Reading an antibody interface on SdhE

The binder covers a mostly helical, strongly charged surface of SdhE, an FAD assembly factor from Alphaproteobacteria. One helix presents arginines, a lysine and a tyrosine, and runs into a short loop. Nearby lies an acidic stretch rich in glutamate. Our binder is an antibody Fv, with a heavy chain (HC) and a light chain (LC). Nothing here is measured: the complexes are predicted structures, and every effect on binding is computed from their interfaces.

The target sequence, which may be one domain of the protein: MNDDLDIRRKRLRYRCWHRGTRELDLLLGRFVDAALATMDARDLDRLEALIEVPEPILYSWVTGHGTPPPAYDHDLFRRLRAFHRPSERF

The starting Fv: VH: EVQLVESGGGLVKPGGSLRLSCAASGFSFNYDKMHWVRQAPGKGLEWVSSIRVSVGVIYYADSVKGRFTISRDNSGNSLFLQMNSLRVEDTAVYYCAREGFSDTGDDAAEYIDNWGQGTLVTVSS VL: QSVLTQTPSASGTPGQRVTISCSGSRSNIGRSDVYWFQQFPGAAPQLLIYRNDKRPSGVPARFSGSKSDTSASLAISGLRSEDEAHYYCAARDAYTGQLVFGGGTKVTVL

Predicted complex (target, then binder):
């Protein structure tokens, strides 16, 4: 018997890789490939709400050219944004 | 087996209200995107509203915004469409449709894979 | 007033190839996958093509879909009398999140 969370992770991985543009697919797809297995149910809810945001709006938030509303400016979003803007090290 | 059955259609006067239901079975409600699509007699398909069930993100066609409300009841496996301030132009067969997840063979994908048989709404004086 | 533009009708004799066009924009077909639905008179629509060119189980190989830029096409090769139906394209609008449909194409088998 599969856990509902395991099936949900498969669905969210699919959706992140199939948003419609190569740029957004790579941003979301690479993030979930790295982080999805460690997301709890709250993280999965947050991810799912983020990927329902219209593509140009979400892209502007992730690239720093727009400001997410407070409801979307949570830890999971900051992890997504930071994933594509690595800190200075080494 | 996925089954979708719409109900609640009928004859109503302009300005009236109806509530449509879509009873779903054979899938988990929690993660699907559900749609209402209508078809006026002799006309094409027109999208009405959608809900991403798990997180409650909702979309409406411009023609129904402010008049129609989509909702759901997970305990009853039901999708609803509350239609207020009905107009003659709202006369149509109303379908519910499931955008579900399929993991068959080599591909996993999410797409609209099932439709109900529809319920007729007639708005007439 | 469909968002996607389809030719309103197409016809052919049995065995012929019929092609149906669907024209959209950069916000829908240009950024999102295309559906094709088949609808027989008095029946609900049924999925024919998803993700531009994929056939679900049970859909014959003589149905094929394609997409280029902001347009999509459905081809029916080896036309049969049971293919007489209405065909609708659809896609998600990536900017609004809305699902948009074409106006439909009536295929007549002569």
């Amino acid at each position: 018997m599969n856990d509902d969370l395991d099936i949900r992770r498969k669905r969210l991985r699919y959706r992140c890789w199939h948003r419609g543009t190569r740029e957004l697919d790579l941003l979301l797809g690479r993030f979930v490939d790295a982080a999805l297995a460690t997301m709890d149910a709250r993280d999965l809810d947050r991810l799912e709400a983020l990927i329902e945001v219209p593509e140009p709006i979400l892209y502007s938030w992730v690239t720093g050219h727009g400001t997410p509303p407070p409801a979307y400016d949570h830890d999971l979003f900051r992890r997504l944004r930071a994933f594509h803007r690595p800190s200075e090290r080494f | 087996e996925v089954q979708l059955v719409e109900s609640g259609g009928g004859l109503v006067k302009p300005g009236g209200s109806l509530r449509l239901s879509c009873a779903a079975s054979g899938f988990s409600f929690n993660y699907d995107k559900m749609h209402w699509v209508r078809q006026a007699p002799g006309k094409g398909l027109e999208w009405v509203s959608s809900i991403r069930v798990s997180v409650g993100v909702i979309y409406y066609a411009d023609s129904v915004k402010g008049r129609f409300t989509i909702s759901r009841d997970n305990s009853g496996n039901s999708l609803f469409l509350q239609m207020n301030s009905l107009r003659v132009e709202d006369t149509a067969v109303y379908y519910c449709a499931r955008e579900g997840f399929s993991d068959t063979g080599d591909d996993a994908a999410e797409y609209i894979d099932n439709w109900g048989q529809g319920t007729l709404v007639t708005v007439s004086s | 007033q469909s968002v996607l533009t389809q030719t309103p009708s197409a016809s052919g004799t049995p065995g012929q190839r019929v092609t149906i066009s669907c024209s959209g924009s950069r916000s829908n077909i240009g950024r999102s996958d295309v559906y094709w639905f088949q609808q027989f008179p008095g029946a609900a629509p049924q999925l024919l093509i998803y993700r531009n060119d994929k056939r679900p189980s049970g859909v014959p190989a003589r149905f094929s879909g394609s997409k280029s830029d902001t347009s999509a096409s459905l081809a029916i090769s080896g036309l049969r009398s049971e293919d007489e139906a209405h065909y609708y394209c659809a896609a998600r609008d990536a900017y609004t999140g809305q699902l948009v449909f074409g106006g439909g194409t009536k295929v007549t088998v002569l």

Numbering runs sequentially along each chain and follows no antibody scheme. Binder residues carry HC or LC, and residues without a prefix belong to the target. At the outset, HC CDR1 and CDR3 face the basic helix around R11, HC CDR2 faces the acidic patch around E48 and E52, and the LC reaches Y14, the loop and P56. Each mutant is built on, and compared with, the best design so far, which we call the baseline.

We begin with LC R31N, in CDR1. The arginine rests against T21 and forms a salt bridge with E55. Think of this mutation as neutral for predicted binding; the baseline stays. The asparagine lies against G20 and T21, with no salt bridge. That ion pair probably contributes little, as is common when water competes for exposed charges.

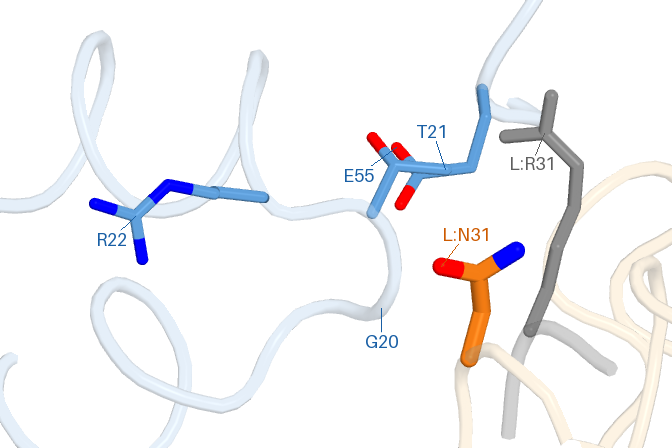
LC R31N near G20, T21, R22 and E55, with the old side chain gray, the new one orange and the target's residues blue. Only one of the repeated predictions is pictured each time, with dashes for its possible hydrogen bonds; the description keeps to bonds found in a majority of the models.

Next comes LC A94W, in CDR3, where the alanine makes a backbone-to-backbone hydrogen bond with E55. After this mutation, the binder is predicted to hold the target more tightly, and the mutant becomes the baseline. The tryptophan packs against T21, L24, E55 and P56 and hydrogen-bonds to the backbone of R19, while the HC E99 backbone gains a hydrogen bond to R11. The indole appears to fill space that alanine leaves empty, offering both a broad nonpolar face and an NH donor.

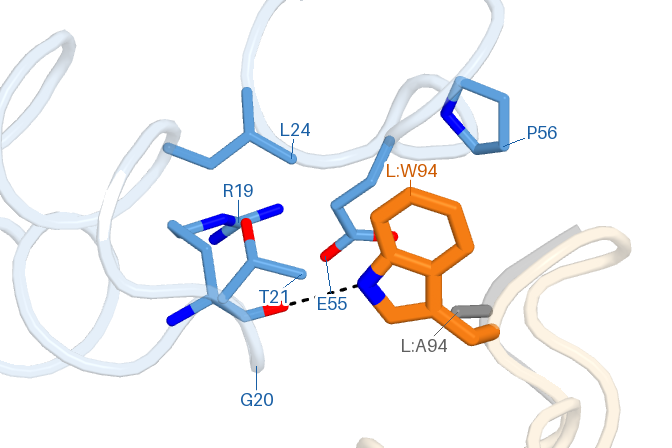
LC A94W among R19, G20, T21, L24, E55 and P56.

HC V57N changes a CDR2 valine that leans on E52. Relative to the baseline, it is predicted to be detrimental to binding, so the valine stays. Asparagine still touches E52, but HC R52 loses its packing on E48, and HC E110 its salt bridge with R15. A polar amide may be a poorer partner for the carbon stem of a glutamate, and the shift seems to spread to other contacts.

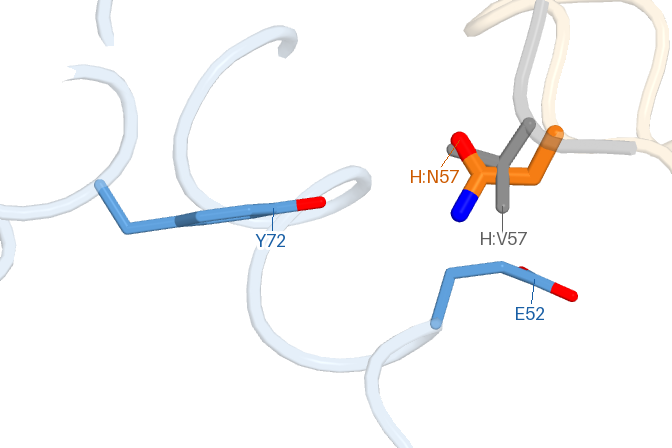
HC V57N with E52 and Y72.

Now take HC G100L, in CDR3, together with LC D33N, in CDR1. The glycine only grazes R11, and the aspartate only grazes Y14. Think of the pair as a large downgrade to predicted binding; neither is kept. No reliable complex emerges, so we have no new contacts to read. Leucine might crowd a loop that needs glycine's small size or flexibility, but we cannot separate that from the lost LC charge.

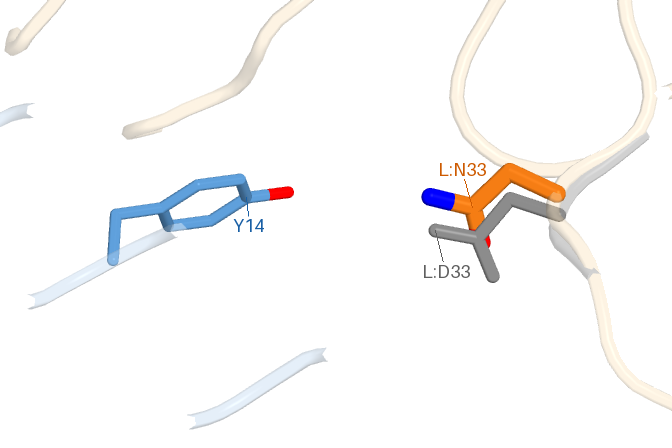
LC D33N beside Y14.

HC Y31R replaces a CDR1 tyrosine that packs against R8 and hydrogen-bonds to R11 through its backbone. With this mutation, the modelled grip is looser than the baseline's, and we keep tyrosine. The arginine retains those contacts and adds salt bridges with D45 and E48, but it puts positive charge next to R8, and HC R52 no longer packs on E48. Repulsion and rearrangement plausibly outweigh the gain. New salt bridges do not guarantee a better interface.

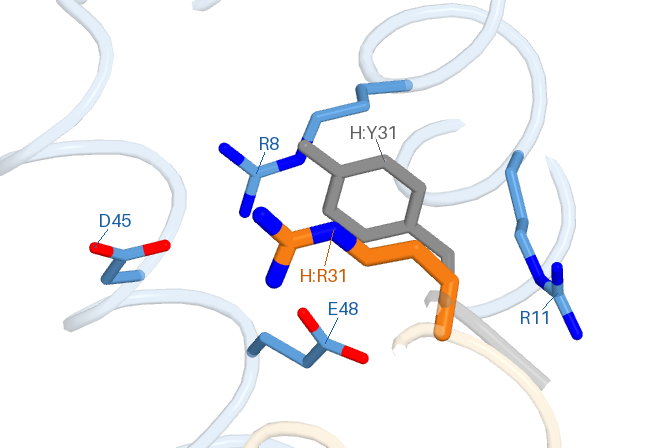
HC Y31R among R8, R11, D45 and E48.

HC V55K alters a CDR2 valine nestled against D45, E48 and A49. It is expected to be strongly detrimental to binding and is dropped. Despite the acids nearby, the lysine finds no stable contact. The HC Y31 bond to R11, the HC K33 salt bridge with E52 and the HC S54 hydrogen bond to E48 all disappear. This spot seems to call for a compact nonpolar fit, which a long charged side chain cannot supply.

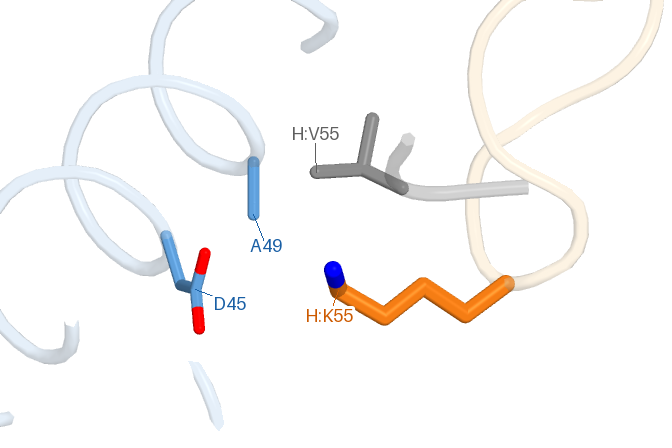
HC V55K near D45 and A49, with the old binder laid onto the new pose.

The next mutant combines HC Y59P in CDR2 with HC D103N in CDR3. The tyrosine packs on E52 and hydrogen-bonds to its side chain and backbone; the aspartate forms a salt bridge with K10. Think of these as a predicted downgrade to binding, leaving the baseline unchanged. Proline makes no lasting contact, and asparagine just brushes K10. LC W94 picks up G20, but HC R52, HC S54 and HC V55 all lose contacts with E48. Each mutation removes a polar interaction, and proline may also distort CDR2, so either could be responsible.

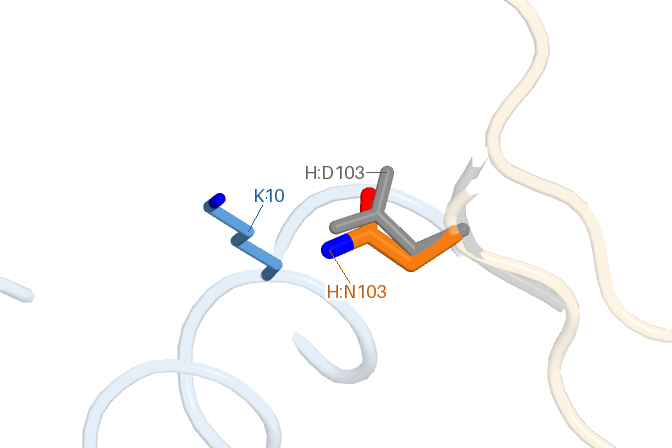
HC D103N beside K10.

HC Y31E and HC G100E return to the tyrosine lying on R8 and the glycine at the edge of R11. After these mutations, the binder is predicted to hold on far more loosely than the baseline, and both are discarded. HC E31 forms a salt bridge with R11, while HC E100 finds no steady partner. HC D32 and HC E99 lose their bonds to R11, and HC F101 leaves I7. The added acids may compete with those already around R11. Both mutants that replace HC G100 fare very poorly, though neither isolates it.

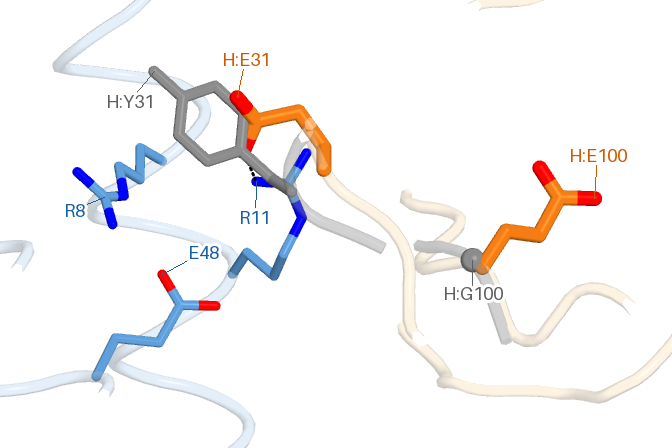
HC Y31E and HC G100E with R8, R11 and E48.

Consider LC W94F with LC Y95F. The tryptophan bonds to the R19 backbone and covers T21, L24, E55 and P56, while the tyrosine rests on P56. The pair is likely, by prediction, to be detrimental to binding, so the baseline stands. The phenylalanines keep the same packing partners, but the bond to R19 is gone. Losing the indole NH is the simplest explanation, although the tyrosine hydroxyl is removed at the same time.

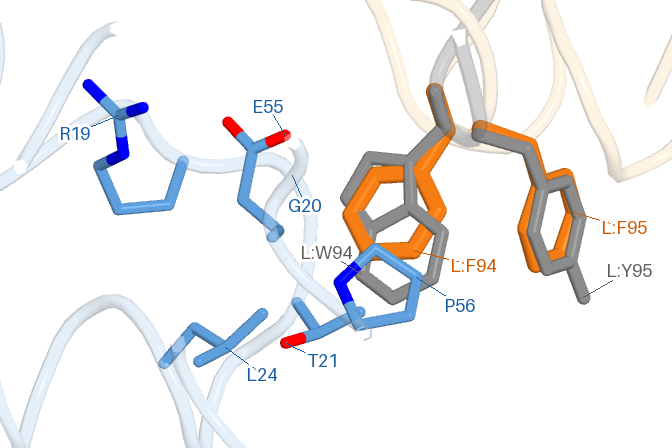
LC W94F and LC Y95F with R19, G20, T21, L24, E55 and P56.

HC R52D reverses a charge in CDR2. The arginine forms salt bridges with E48 and E52, yet also sits close to the like charges of R11 and R15. Think of this as a large downgrade to computed binding; arginine stays. The mutant cannot be placed on the target with confidence. Presumably the short aspartate loses the packing and is repelled by the glutamates, which outweighs any relief near the target's arginines.

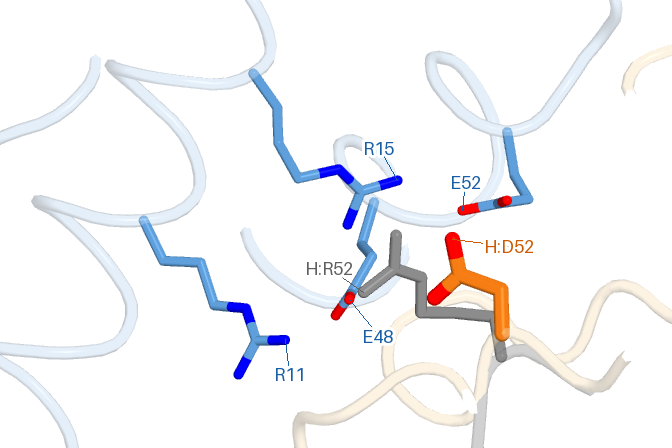
HC R52D among R11, R15, E48 and E52, with the mutant laid onto the earlier design's pose.

HC D32L and HC F101L replace a CDR1 aspartate paired with R11 and a CDR3 ring lying across I7, K10 and R11. After both, the predicted hold is looser than the baseline's, and neither is carried forward. HC L32 has no persistent contact, and HC L101 packs only on R11. New packing appears on A49, P54 and Y14, but hydrogen bonds from HC Y59 and HC E99 are lost. The missing salt bridge and the reduced cover over the helix could each explain the drop.

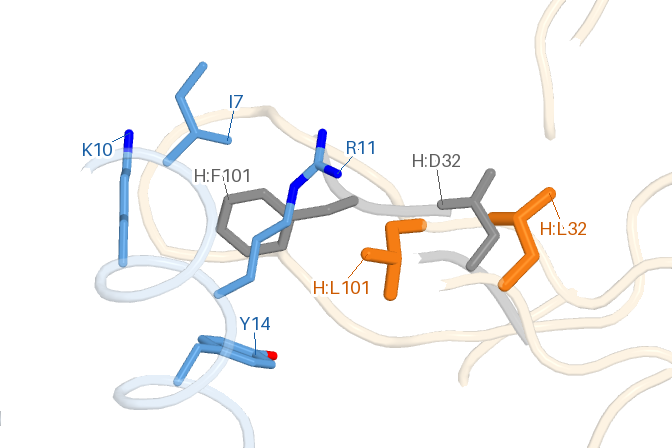
HC F101L and HC D32L with I7, K10, R11 and Y14.

LC Y95M changes the tyrosine on P56 by itself. It is predicted to be neutral for binding, and the baseline is retained. Methionine packs on P56 too, so neither the ring nor the hydroxyl seems necessary. That points toward LC W94F as the costly half of the earlier double mutant, without proving it.

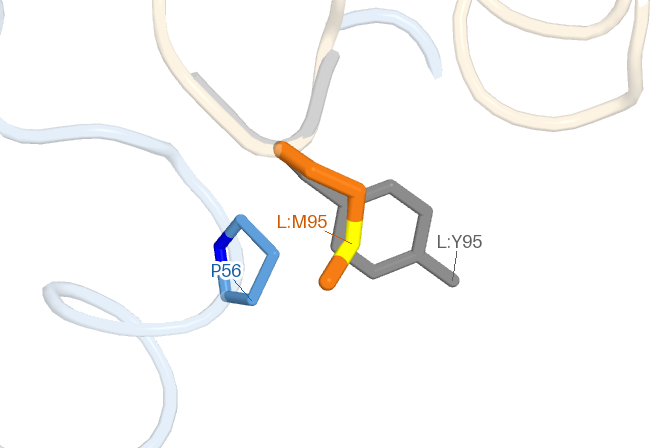
LC Y95M beside P56.

HC E110V concerns a CDR3 glutamate that packs against R11, Y14 and R15 and forms salt bridges with both arginines. Think of it as a downgrade to modelled binding; we keep glutamate. Valine still touches Y14 and R15 but cannot pair with a charge. Hydrogen bonds from HC Y59 and HC E99 also go, as does the HC F101 contact with I7. Packing alone apparently cannot replace an acid between these arginines.

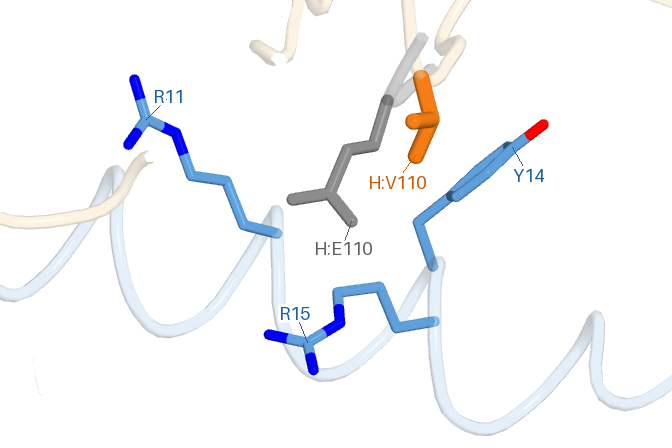
HC E110V with R11, Y14 and R15.

LC R31Y revisits an arginine that, in the current baseline, only skims R19, G20 and T21. After this mutation, the binder is expected to hold on about as tightly as before, and the baseline stays. The tyrosine settles against T21. Arginine, asparagine and tyrosine all behave similarly, suggesting a peripheral position that carries little of the interface.

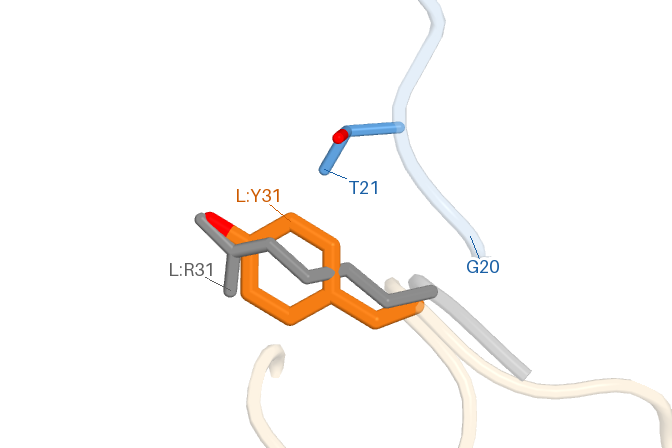
LC R31Y beside G20 and T21.

HC F101W comes with LC G97A, one in each CDR3. The phenylalanine covers I7, K10 and R11; the glycine has no regular contact with the target. Together they are predicted to be beneficial for binding, and this mutant becomes the baseline. The tryptophan lies over K10, R11 and Y14, and the alanine lightly touches P54. HC V57 gains A49, while HC Y59 and HC E99 each give up a hydrogen bond. A larger ring suits the long stems and cationic tips of lysine and arginine, but alanine might also stiffen its loop, so the credit belongs to the pair.

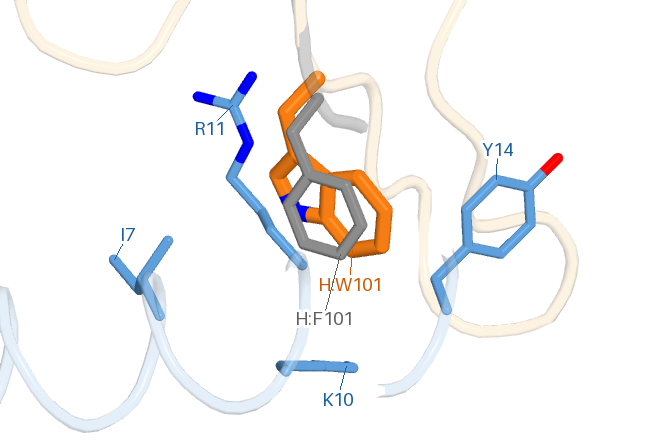
HC F101W with I7, K10, R11 and Y14.

LC Y95S shrinks the tyrosine resting on P56. Think of it as neutral for predicted binding, with the baseline left in place. Serine makes only glancing contact with P54 and P56, and LC R92 comes near the like charge of R19. Since both methionine and serine are tolerated, packing from this position probably adds little.

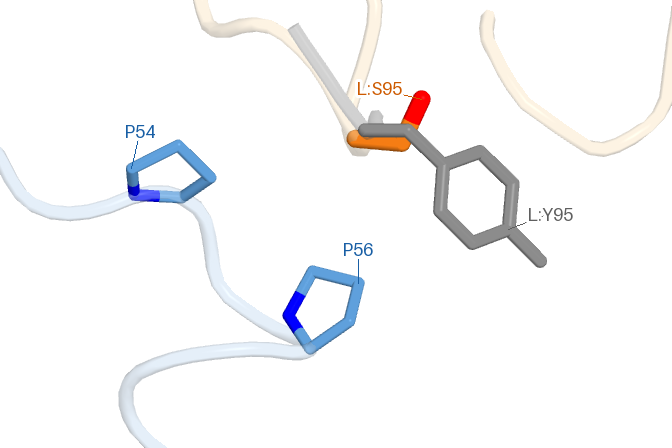
LC Y95S near P54 and P56.

HC K33H replaces a CDR1 lysine that forms a salt bridge with E52. After this mutation, the binder is predicted to hold on far more loosely than the baseline, so lysine stays. Histidine hardly reaches E52, and HC V57 leaves A49. HC R52 regains a salt bridge with E48, HC Y59 a hydrogen bond to E52, and LC R31 its packing on T21, yet these do not compensate. Histidine is shorter and mostly uncharged at neutral pH, which suggests that E52 needs a positive charge with enough reach.

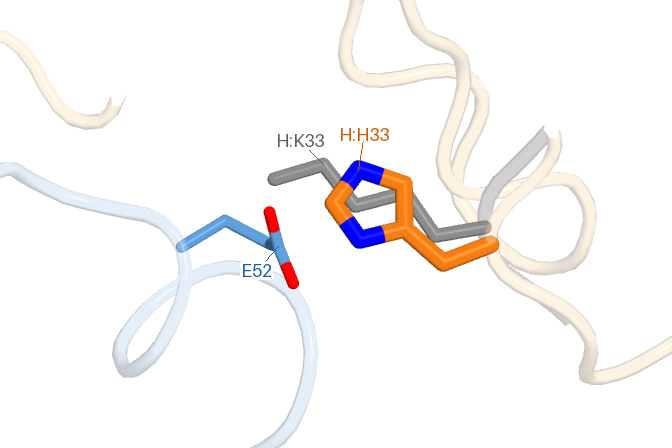
HC K33H beside E52.

The best design overall carries LC A94W, HC F101W and LC G97A. Its interface is modelled with confidence, and it is predicted to bind far better than the starting Fv.

Its sequence: VH: EVQLVESGGGLVKPGGSLRLSCAASGFSFNYDKMHWVRQAPGKGLEWVSSIRVSVGVIYYADSVKGRFTISRDNSGNSLFLQMNSLRVEDTAVYYCAREGWSDTGDDAAEYIDNWGQGTLVTVSS VL: QSVLTQTPSASGTPGQRVTISCSGSRSNIGRSDVYWFQQFPGAAPQLLIYRNDKRPSGVPARFSGSKSDTSASLAISGLRSEDEAHYYCAARDWYTAQLVFGGGTKVTVL

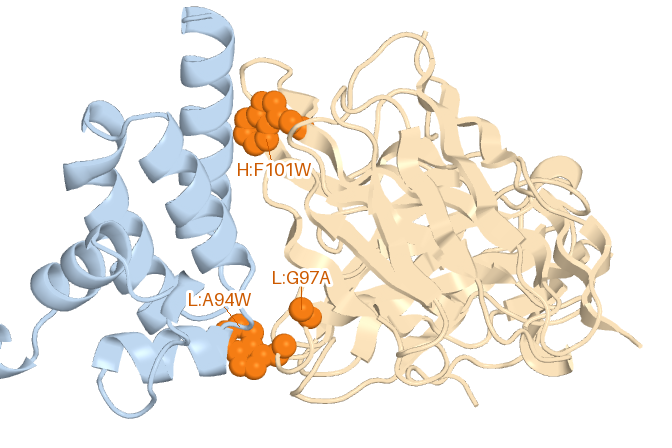
The whole final complex, with the target pale blue, the binder pale orange and the side chains that differ from the start as orange spheres.

What does this surface want? The predictions favor positive side chains at HC 33 and HC 52, facing the acidic patch around E52, with compact nonpolar residues at HC 55 and HC 57 alongside. On the basic helix they favor an acid at HC 110 near R11 and R15, and tyrosine at HC 31 against R8. At LC 94 they favor tryptophan, which combines packing with a polar group in the space between the target's loop and P56. Tryptophan at HC 101 with alanine at LC 97 is favored as a pair. The acids at HC 32, HC 103 and LC 33, the tyrosine at HC 59 and the glycine at HC 100 look worth keeping, though each is tested only alongside another mutation. LC 31 and LC 95 leave room for variation. The predictions argue against removing the key charges, making the CDR2 valines polar, and adding a charge merely because an opposite one lies nearby.